Researcher: The target is a DUF7336 domain-containing protein from a Methylobacteriaceae bacterium.

Target sequence: MTVVYALYHEYEKAPGVDETKLIGIYTTREKAEAALVRVRDKPGFRDFPEGFGIYERDLDQDNWTEGFARMIGDRVVES

Starting nanobody, numbered sequentially along the chain: EVQLVESGGGVVQPGGSLRLSCVASRISISDLDLAWYRQTPGNQRDWLATIFVSGVALYADSVKGRFTVSRDNAKNTVYLQMNSLRPEDTALYYCRDMLYGYWGQGTLVTVSS

Predicted complex (target, then binder):
């Protein structure tokens, strides 16, 4: 199981409208935090420092491994 | 379920200092980024600082140079050291975990002469 760390920045560019940027994907949290330090004073980012976040992601992992159920009207149809 | 409990608030004169604590339970903070916010009546919560897992910290301009966030993973606690306090810093102070979004109940800080 390989885990990586994604550094994002998000800010509200209009009421109810968020803009999200993927800054990079890193093999360790320390590398993601180092990237944060490299960009935190750049234009845009410095105005919204609260927008930074680091999120863990699993590589080579399938989602939807059990399939999906279809909606027909308000009913869920399972195969 | 994560629980966060803030403490260390109180009454202090302008120019004074306080240290707030945020103790987490039911989860280790060693894998959490945590943030401090504050709120005055009738207003939204204002972001103050974030401390990341490896110790990088970010600050709002209004508190930069006066407030310092730190973590002690062995005590499962994040601190907010507040120096050079001003009447405008009077507020209810909250910590928040950045993974699940839980809030503490807050600790009141009053700065008055």

Modeller: All the structures and outcomes here are computed predictions, and none has been tested by experiment.

Researcher: What happens with F52Y in the nanobody's CDR2 and M98N in CDR3?

Modeller: Predicted binding is stronger, and this variant becomes the running best. The old phenylalanine packs against the target's E33, L36, F52 and I54. Tyrosine keeps the packing on E33, L36 and I54, and hydrogen-bonds to the backbone of target F52. The binder's M98 has no steady contact, while N98 grazes target Y55. A backbone hydrogen bond from binder A57 to target R40 is lost. Tyrosine's added hydroxyl plausibly explains the gain, but the two mutations arrive together, so neither can take the credit.

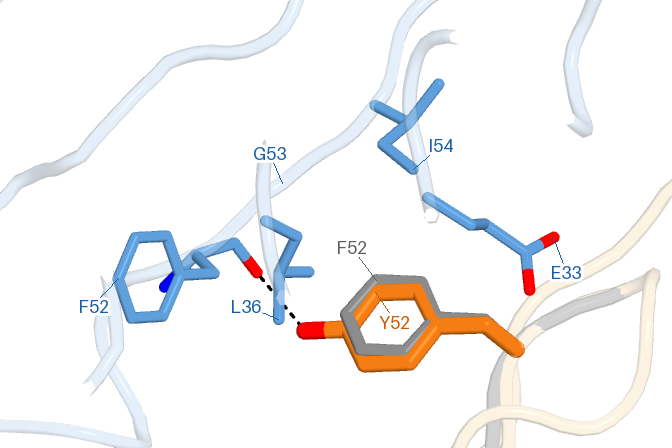
Close-up of F52Y, with the old side chain gray, the new one orange, and target residues E33, L36, F52, G53 and I54 blue. Each close-up shows one of several predicted models, with close polar atoms joined by dashes; the description keeps to bonds found in a majority of the models.

Researcher: Keeping both, what about G55F in CDR2 with L99V in CDR3?

Modeller: Predicted binding is much weaker. In the running best, binder G55 only brushes target E33, and binder L99 only brushes target Y55. The variant has no reliable pose, so its contacts are unknown. Glycine allows backbone turns that phenylalanine resists, which may matter, though L99V could also be responsible.

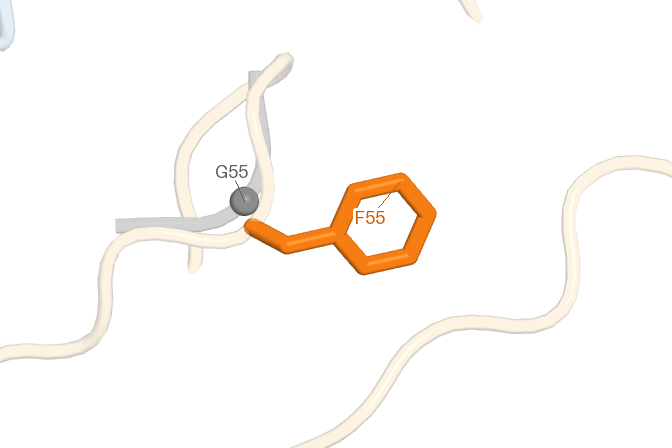
Close-up of G55F, with no target residue near enough to be drawn.

Researcher: And S54N, in CDR2?

Modeller: It scores far below the running best. The binder's serine hydrogen-bonds to E30 and E33 on a target helix, and its backbone also bonds to E33. With asparagine, the nanobody cannot be placed with confidence. Asparagine can donate hydrogen bonds too, so its extra bulk is the likelier problem.

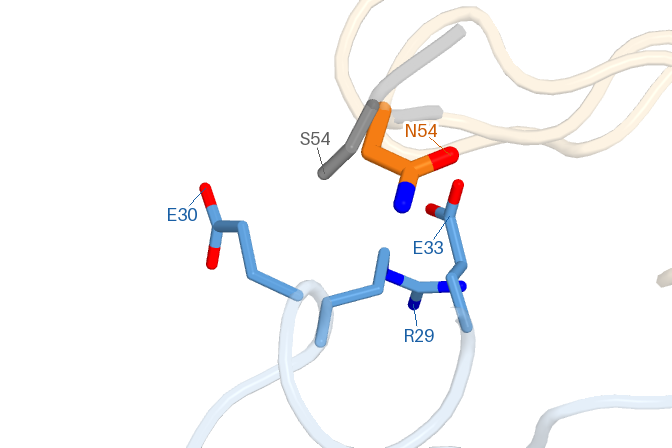
S54N laid onto the earlier design's pose, with target R29, E30 and E33.

Researcher: What if S54K is combined with D33N in CDR1?

Modeller: Predicted binding is sharply reduced. On paper the charges suit the target: asparagine removes the repulsion between binder D33 and target E33, and lysine puts a positive charge where serine bonds to the target's glutamates. Yet no dependable pose emerges. Lysine may be too long for that spot, although the pair leaves the cause open.

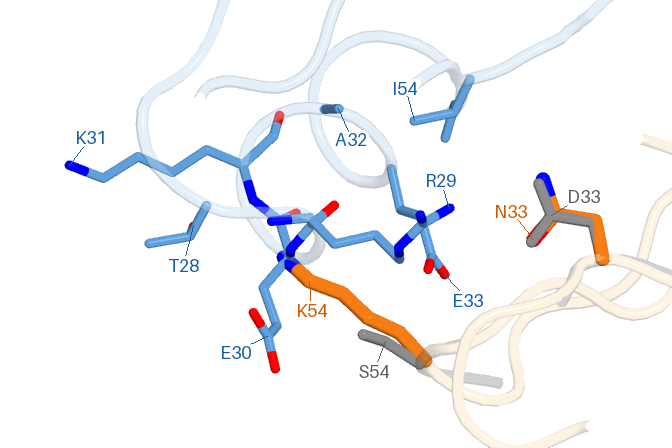
S54K and D33N laid onto the earlier design's pose, with target residues including R29, E30, E33 and I54.

Researcher: How does D33W fare alongside L58V in CDR2?

Modeller: Predicted binding is essentially unchanged, so the running best stays. Tryptophan replaces the aspartate near target E33, packs along the target's strand at G53, I54 and Y55, and hydrogen-bonds to the backbone of I54. Meanwhile, binder L58 rests on target L36 and F52, whereas the shorter valine rests on P49. Binder A57 regains its backbone bond to target R40. A gain at one position may offset a loss at the other, but these contacts cannot establish that.

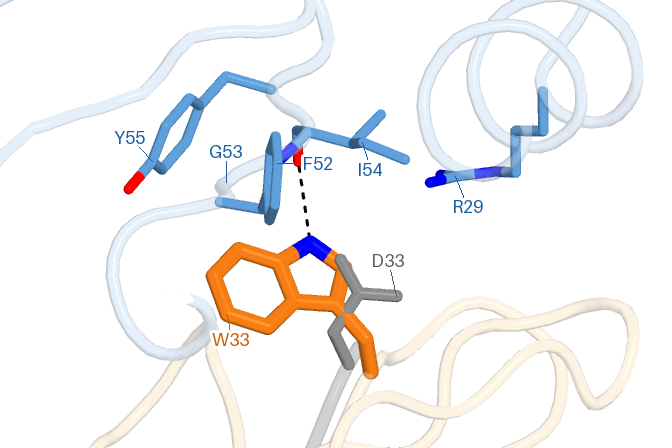
Close-up of D33W with target R29, F52, G53, I54 and Y55.

Researcher: What does Y52N do?

Modeller: It makes predicted binding far weaker, and leaves the pose uncertain. The binder's tyrosine both packs on target E33, L36 and I54 and bonds to the target's backbone. Asparagine is polar, but probably too short to reach that backbone or cover the hydrophobic side chains.

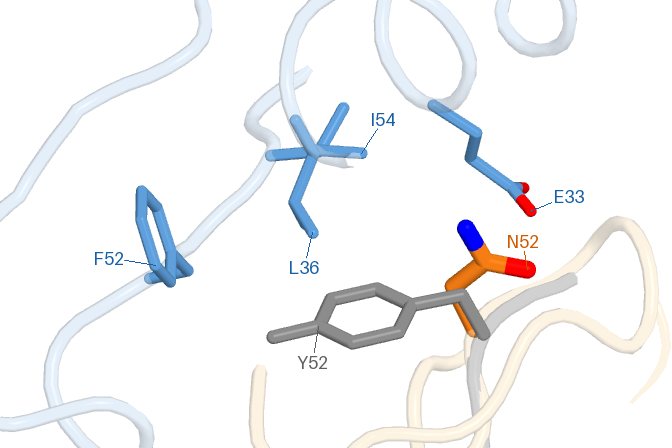
Y52N laid onto the earlier design's pose, with target E33, L36, F52 and I54.

Researcher: And its CDR2 neighbour, with V53R?

Modeller: That variant scores well below the running best. The binder's valine packs against target R29 while its backbone hydrogen-bonds to target E33. Arginine gives no trustworthy arrangement. Despite the acidic residues nearby, a long, positive side chain may be a poor partner for R29, which is also positive.

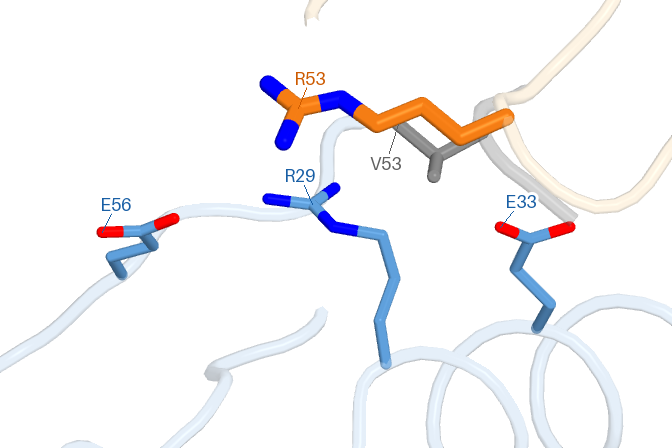
Close-up of V53R with target R29, E33 and E56.

Researcher: What comes of Y52M together with G55S?

Modeller: Predicted binding is greatly reduced, with no settled pose. Methionine is hydrophobic, but lacks the flat ring that tyrosine lays on target L36 and I54, as well as its hydroxyl. Serine adds a side chain where the binder's glycine skims target E33. Either mutation could account for the drop.

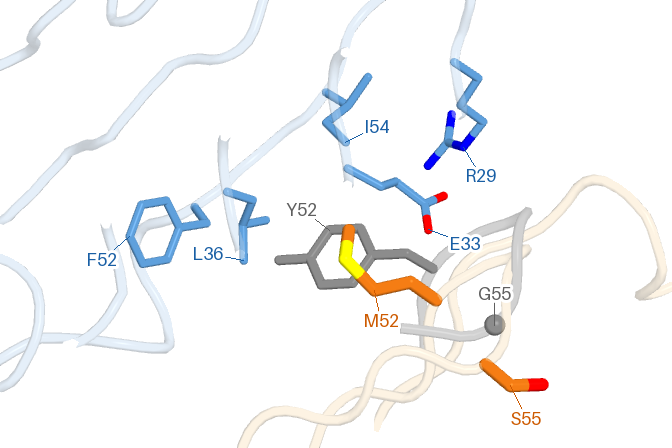
Close-up of Y52M and G55S with target R29, E33, L36, F52 and I54.

Researcher: What about D31W in CDR1?

Modeller: Predicted binding is much weaker. The binder's aspartate makes only glancing contact with target R29, and the tryptophan variant cannot be positioned reliably. So light a contact does not explain so large a loss. Perhaps the negative charge helps near the arginine, or the bulky ring disturbs the loop.

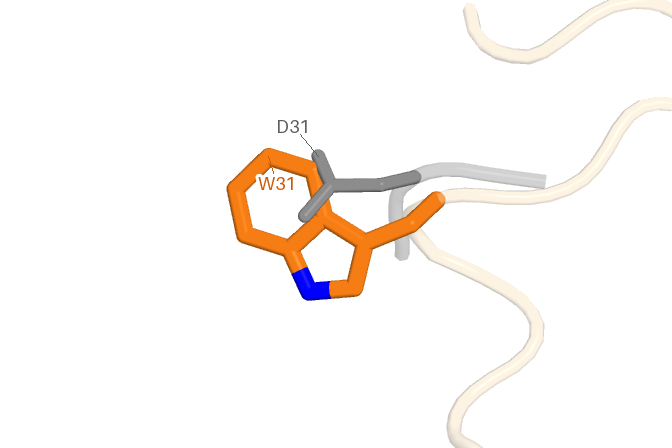
Close-up of D31W, with no target residue within drawing distance.

Researcher: And if D31W comes with L58Y?

Modeller: The pair scores far below the running best. Besides the aspartate beside target R29, it replaces the leucine that packs on target L36 and F52, and no credible pose results. Since D31W causes a large drop alone, this says little about tyrosine at binder position 58.

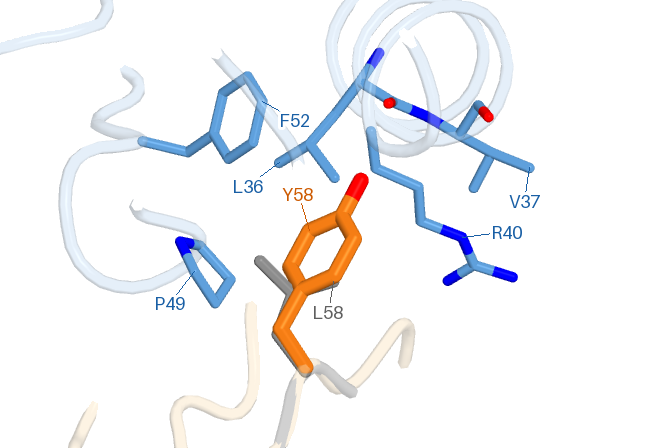
L58Y laid onto the earlier design's pose, with target L36, V37, R40, P49 and F52.

Researcher: How about L58S by itself?

Modeller: Predicted binding is heavily reduced. Serine hydrogen-bonds to target R40, and the backbone of binder A57 does too, but the leucine's packing on target L36 and F52 is gone. The binder's Y52 also loses its bond to the backbone of target F52 and its packing on I54. I infer that leucine helps seat the tyrosine, and that polar bonds to R40 are a poor exchange for that hydrophobic fit.

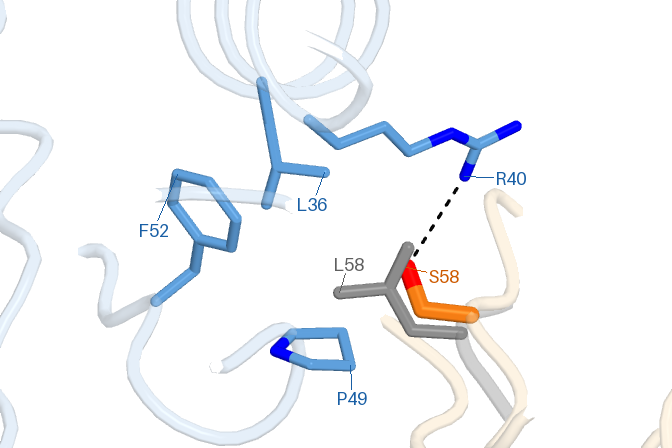
Close-up of L58S with target L36, R40, P49 and F52.

Researcher: What is the effect of D33G?

Modeller: Predicted binding is far weaker. Glycine removes the negative charge near target E33, yet the pose becomes unreliable, and the contacts do not show why. Since tryptophan is tolerated here alongside L58V, the binder may not need aspartate specifically. Having no side chain at all might loosen the loop or leave a gap.

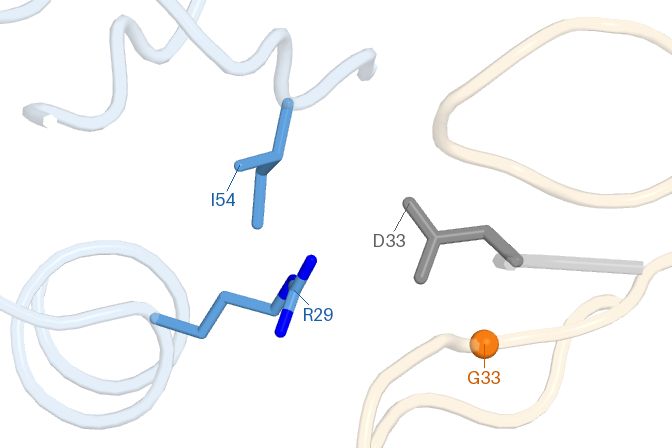
Close-up of D33G with target R29 and I54.

Researcher: And S54N paired with Y59H, also in CDR2?

Modeller: This variant scores a long way below the running best and has no convincing pose. It replaces the serine bonded to target E30 and E33, and a tyrosine that just reaches target P49. S54N alone does similar damage, so all we learn about histidine is that it brings no rescue.

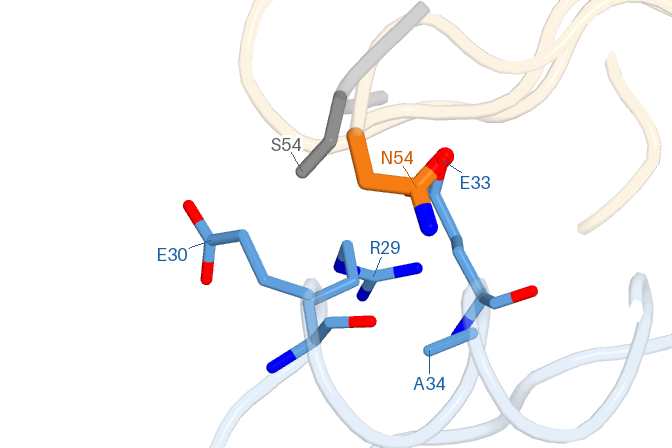
S54N laid onto the earlier design's pose, with target R29, E30, E33 and A34.

Researcher: What does Y52W give?

Modeller: Much weaker predicted binding. Tryptophan packs on target E33, L36, F52 and I54, and binder L58 gains packing on target P49. However, the hydrogen bond to the backbone of target F52 disappears. Ample aromatic packing seems insufficient here, and the position of tyrosine's hydroxyl probably matters.

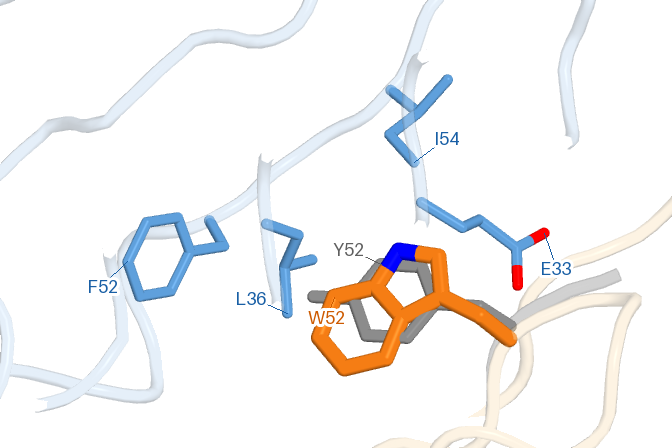
Close-up of Y52W with target E33, L36, F52 and I54.

Researcher: How does V56R, in CDR2, turn out?

Modeller: Predicted binding is steeply reduced. The binder's valine packs on target E33 and V37, and its backbone bonds to E33. No clear pose is found with arginine. It could in principle pair with the glutamate, but it may crowd the helix or be repelled by target R40.

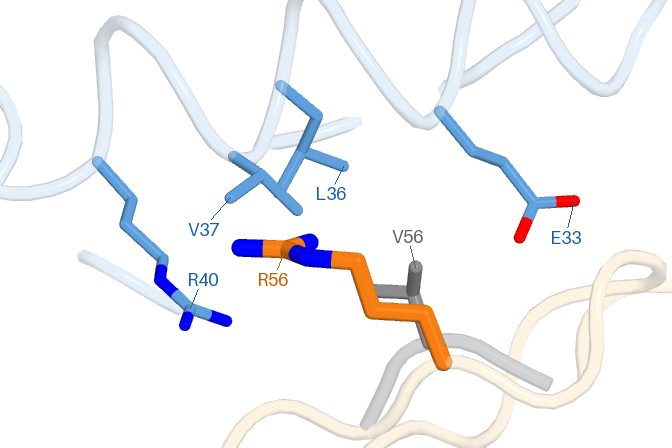
V56R laid onto the earlier design's pose, with target E33, L36, V37 and R40.

Researcher: And L58F?

Modeller: It scores far below the running best, and its placement is doubtful. Phenylalanine is hydrophobic like leucine, but its rigid, larger ring may not fit against target L36 and F52. Taken with the serine and valine variants, this suggests that the binder needs a modest aliphatic side chain here.

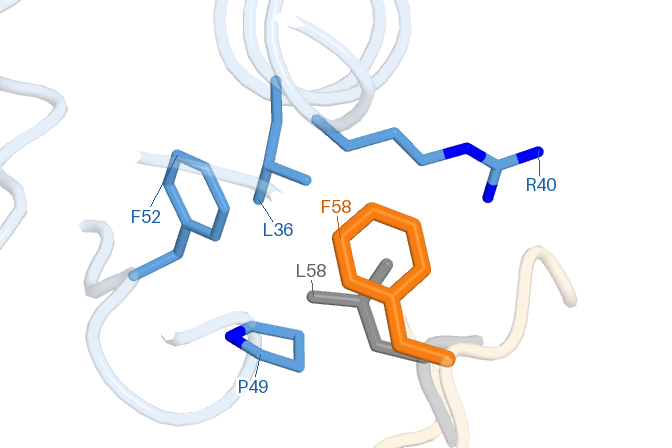
Close-up of L58F with target L36, R40, P49 and F52.

Researcher: What happens with S54A?

Modeller: Predicted binding is improved, and S54A joins the running best. Alanine gives up serine's side-chain hydrogen bonds to target E30 and E33, packs against both residues instead, and keeps the backbone bond to E33. Those side-chain bonds may be worth little, since water can supply similar ones. Given the asparagine and lysine variants, small size appears to matter more than polarity.

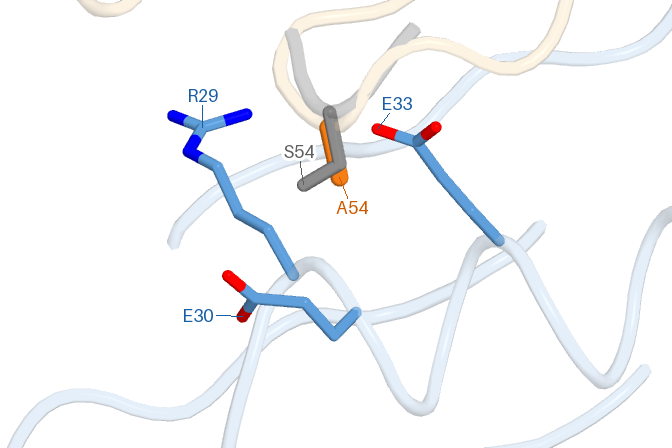
Close-up of S54A with target R29, E30 and E33.

Researcher: On that background, what about Y52F with L58Y?

Modeller: Predicted binding is much weaker, and the pose is unresolved. Phenylalanine lacks the hydroxyl for bonding to the backbone of target F52, while tyrosine puts a large ring where leucine packs on target L36 and F52. Both are plausible causes, and this variant cannot separate them.

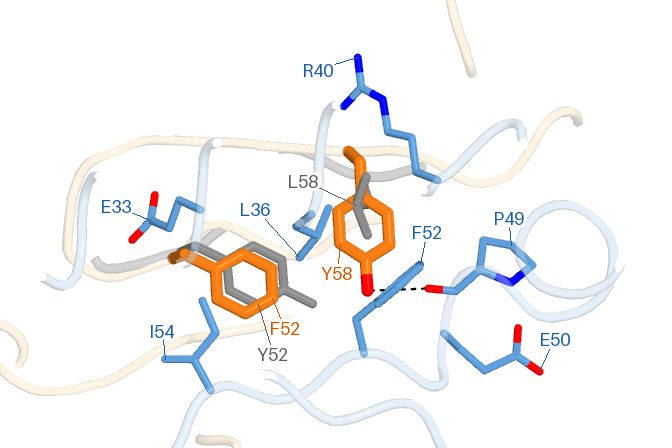
Close-up of Y52F and L58Y with target residues including E33, L36, R40, F52 and I54.

Researcher: Which design is best overall?

Modeller: The one carrying F52Y, S54A and M98N. It scores far above the starting nanobody, and its interface is predicted with confidence.

Final sequence: EVQLVESGGGVVQPGGSLRLSCVASRISISDLDLAWYRQTPGNQRDWLATIYVAGVALYADSVKGRFTVSRDNAKNTVYLQMNSLRPEDTALYYCRDNLYGYWGQGTLVTVSS

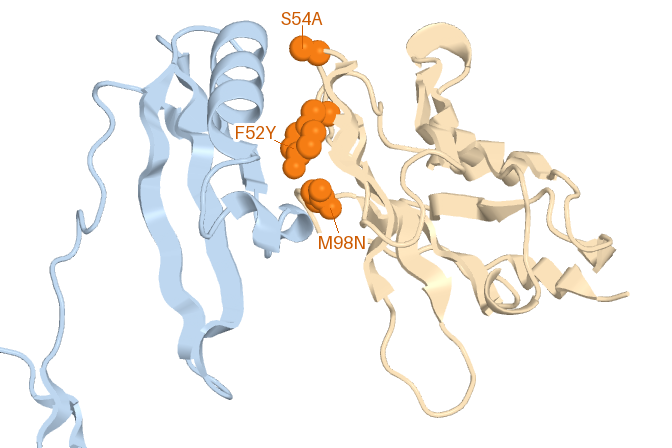
The whole final complex, with the target pale blue, the binder pale orange, and side chains that differ from the start as orange spheres.

Researcher: So what does this target want from a binder?

Modeller: The predictions favor a compact CDR2 pressed against the target's helix, with the backbone of binder V53, A54, G55 and V56 hydrogen-bonding to target E33. Small side chains suit this stretch: valine against target R29, alanine against E30 and E33, and valine against E33 and V37. Glycine is the cautious choice at binder position 55, although it is never changed alone.

They also favor tyrosine at binder position 52, covering target L36 and I54 while bonding to the backbone of F52, and leucine at binder position 58, against target L36 and F52. Around this core, the binder's framework W47 packs on target P49 and E50, and the backbone of binder D31 bonds to target R29.

The predictions argue against larger or positively charged side chains at binder positions 53, 54 and 56, replacing the tyrosine at 52, serine or aromatic rings at 58, tryptophan at 31 and glycine at 33. Binder D33 remains near the like charge of target E33, yet no variant that removes it improves predicted binding. Close fit and backbone hydrogen bonds appear to count for more here than matching charges.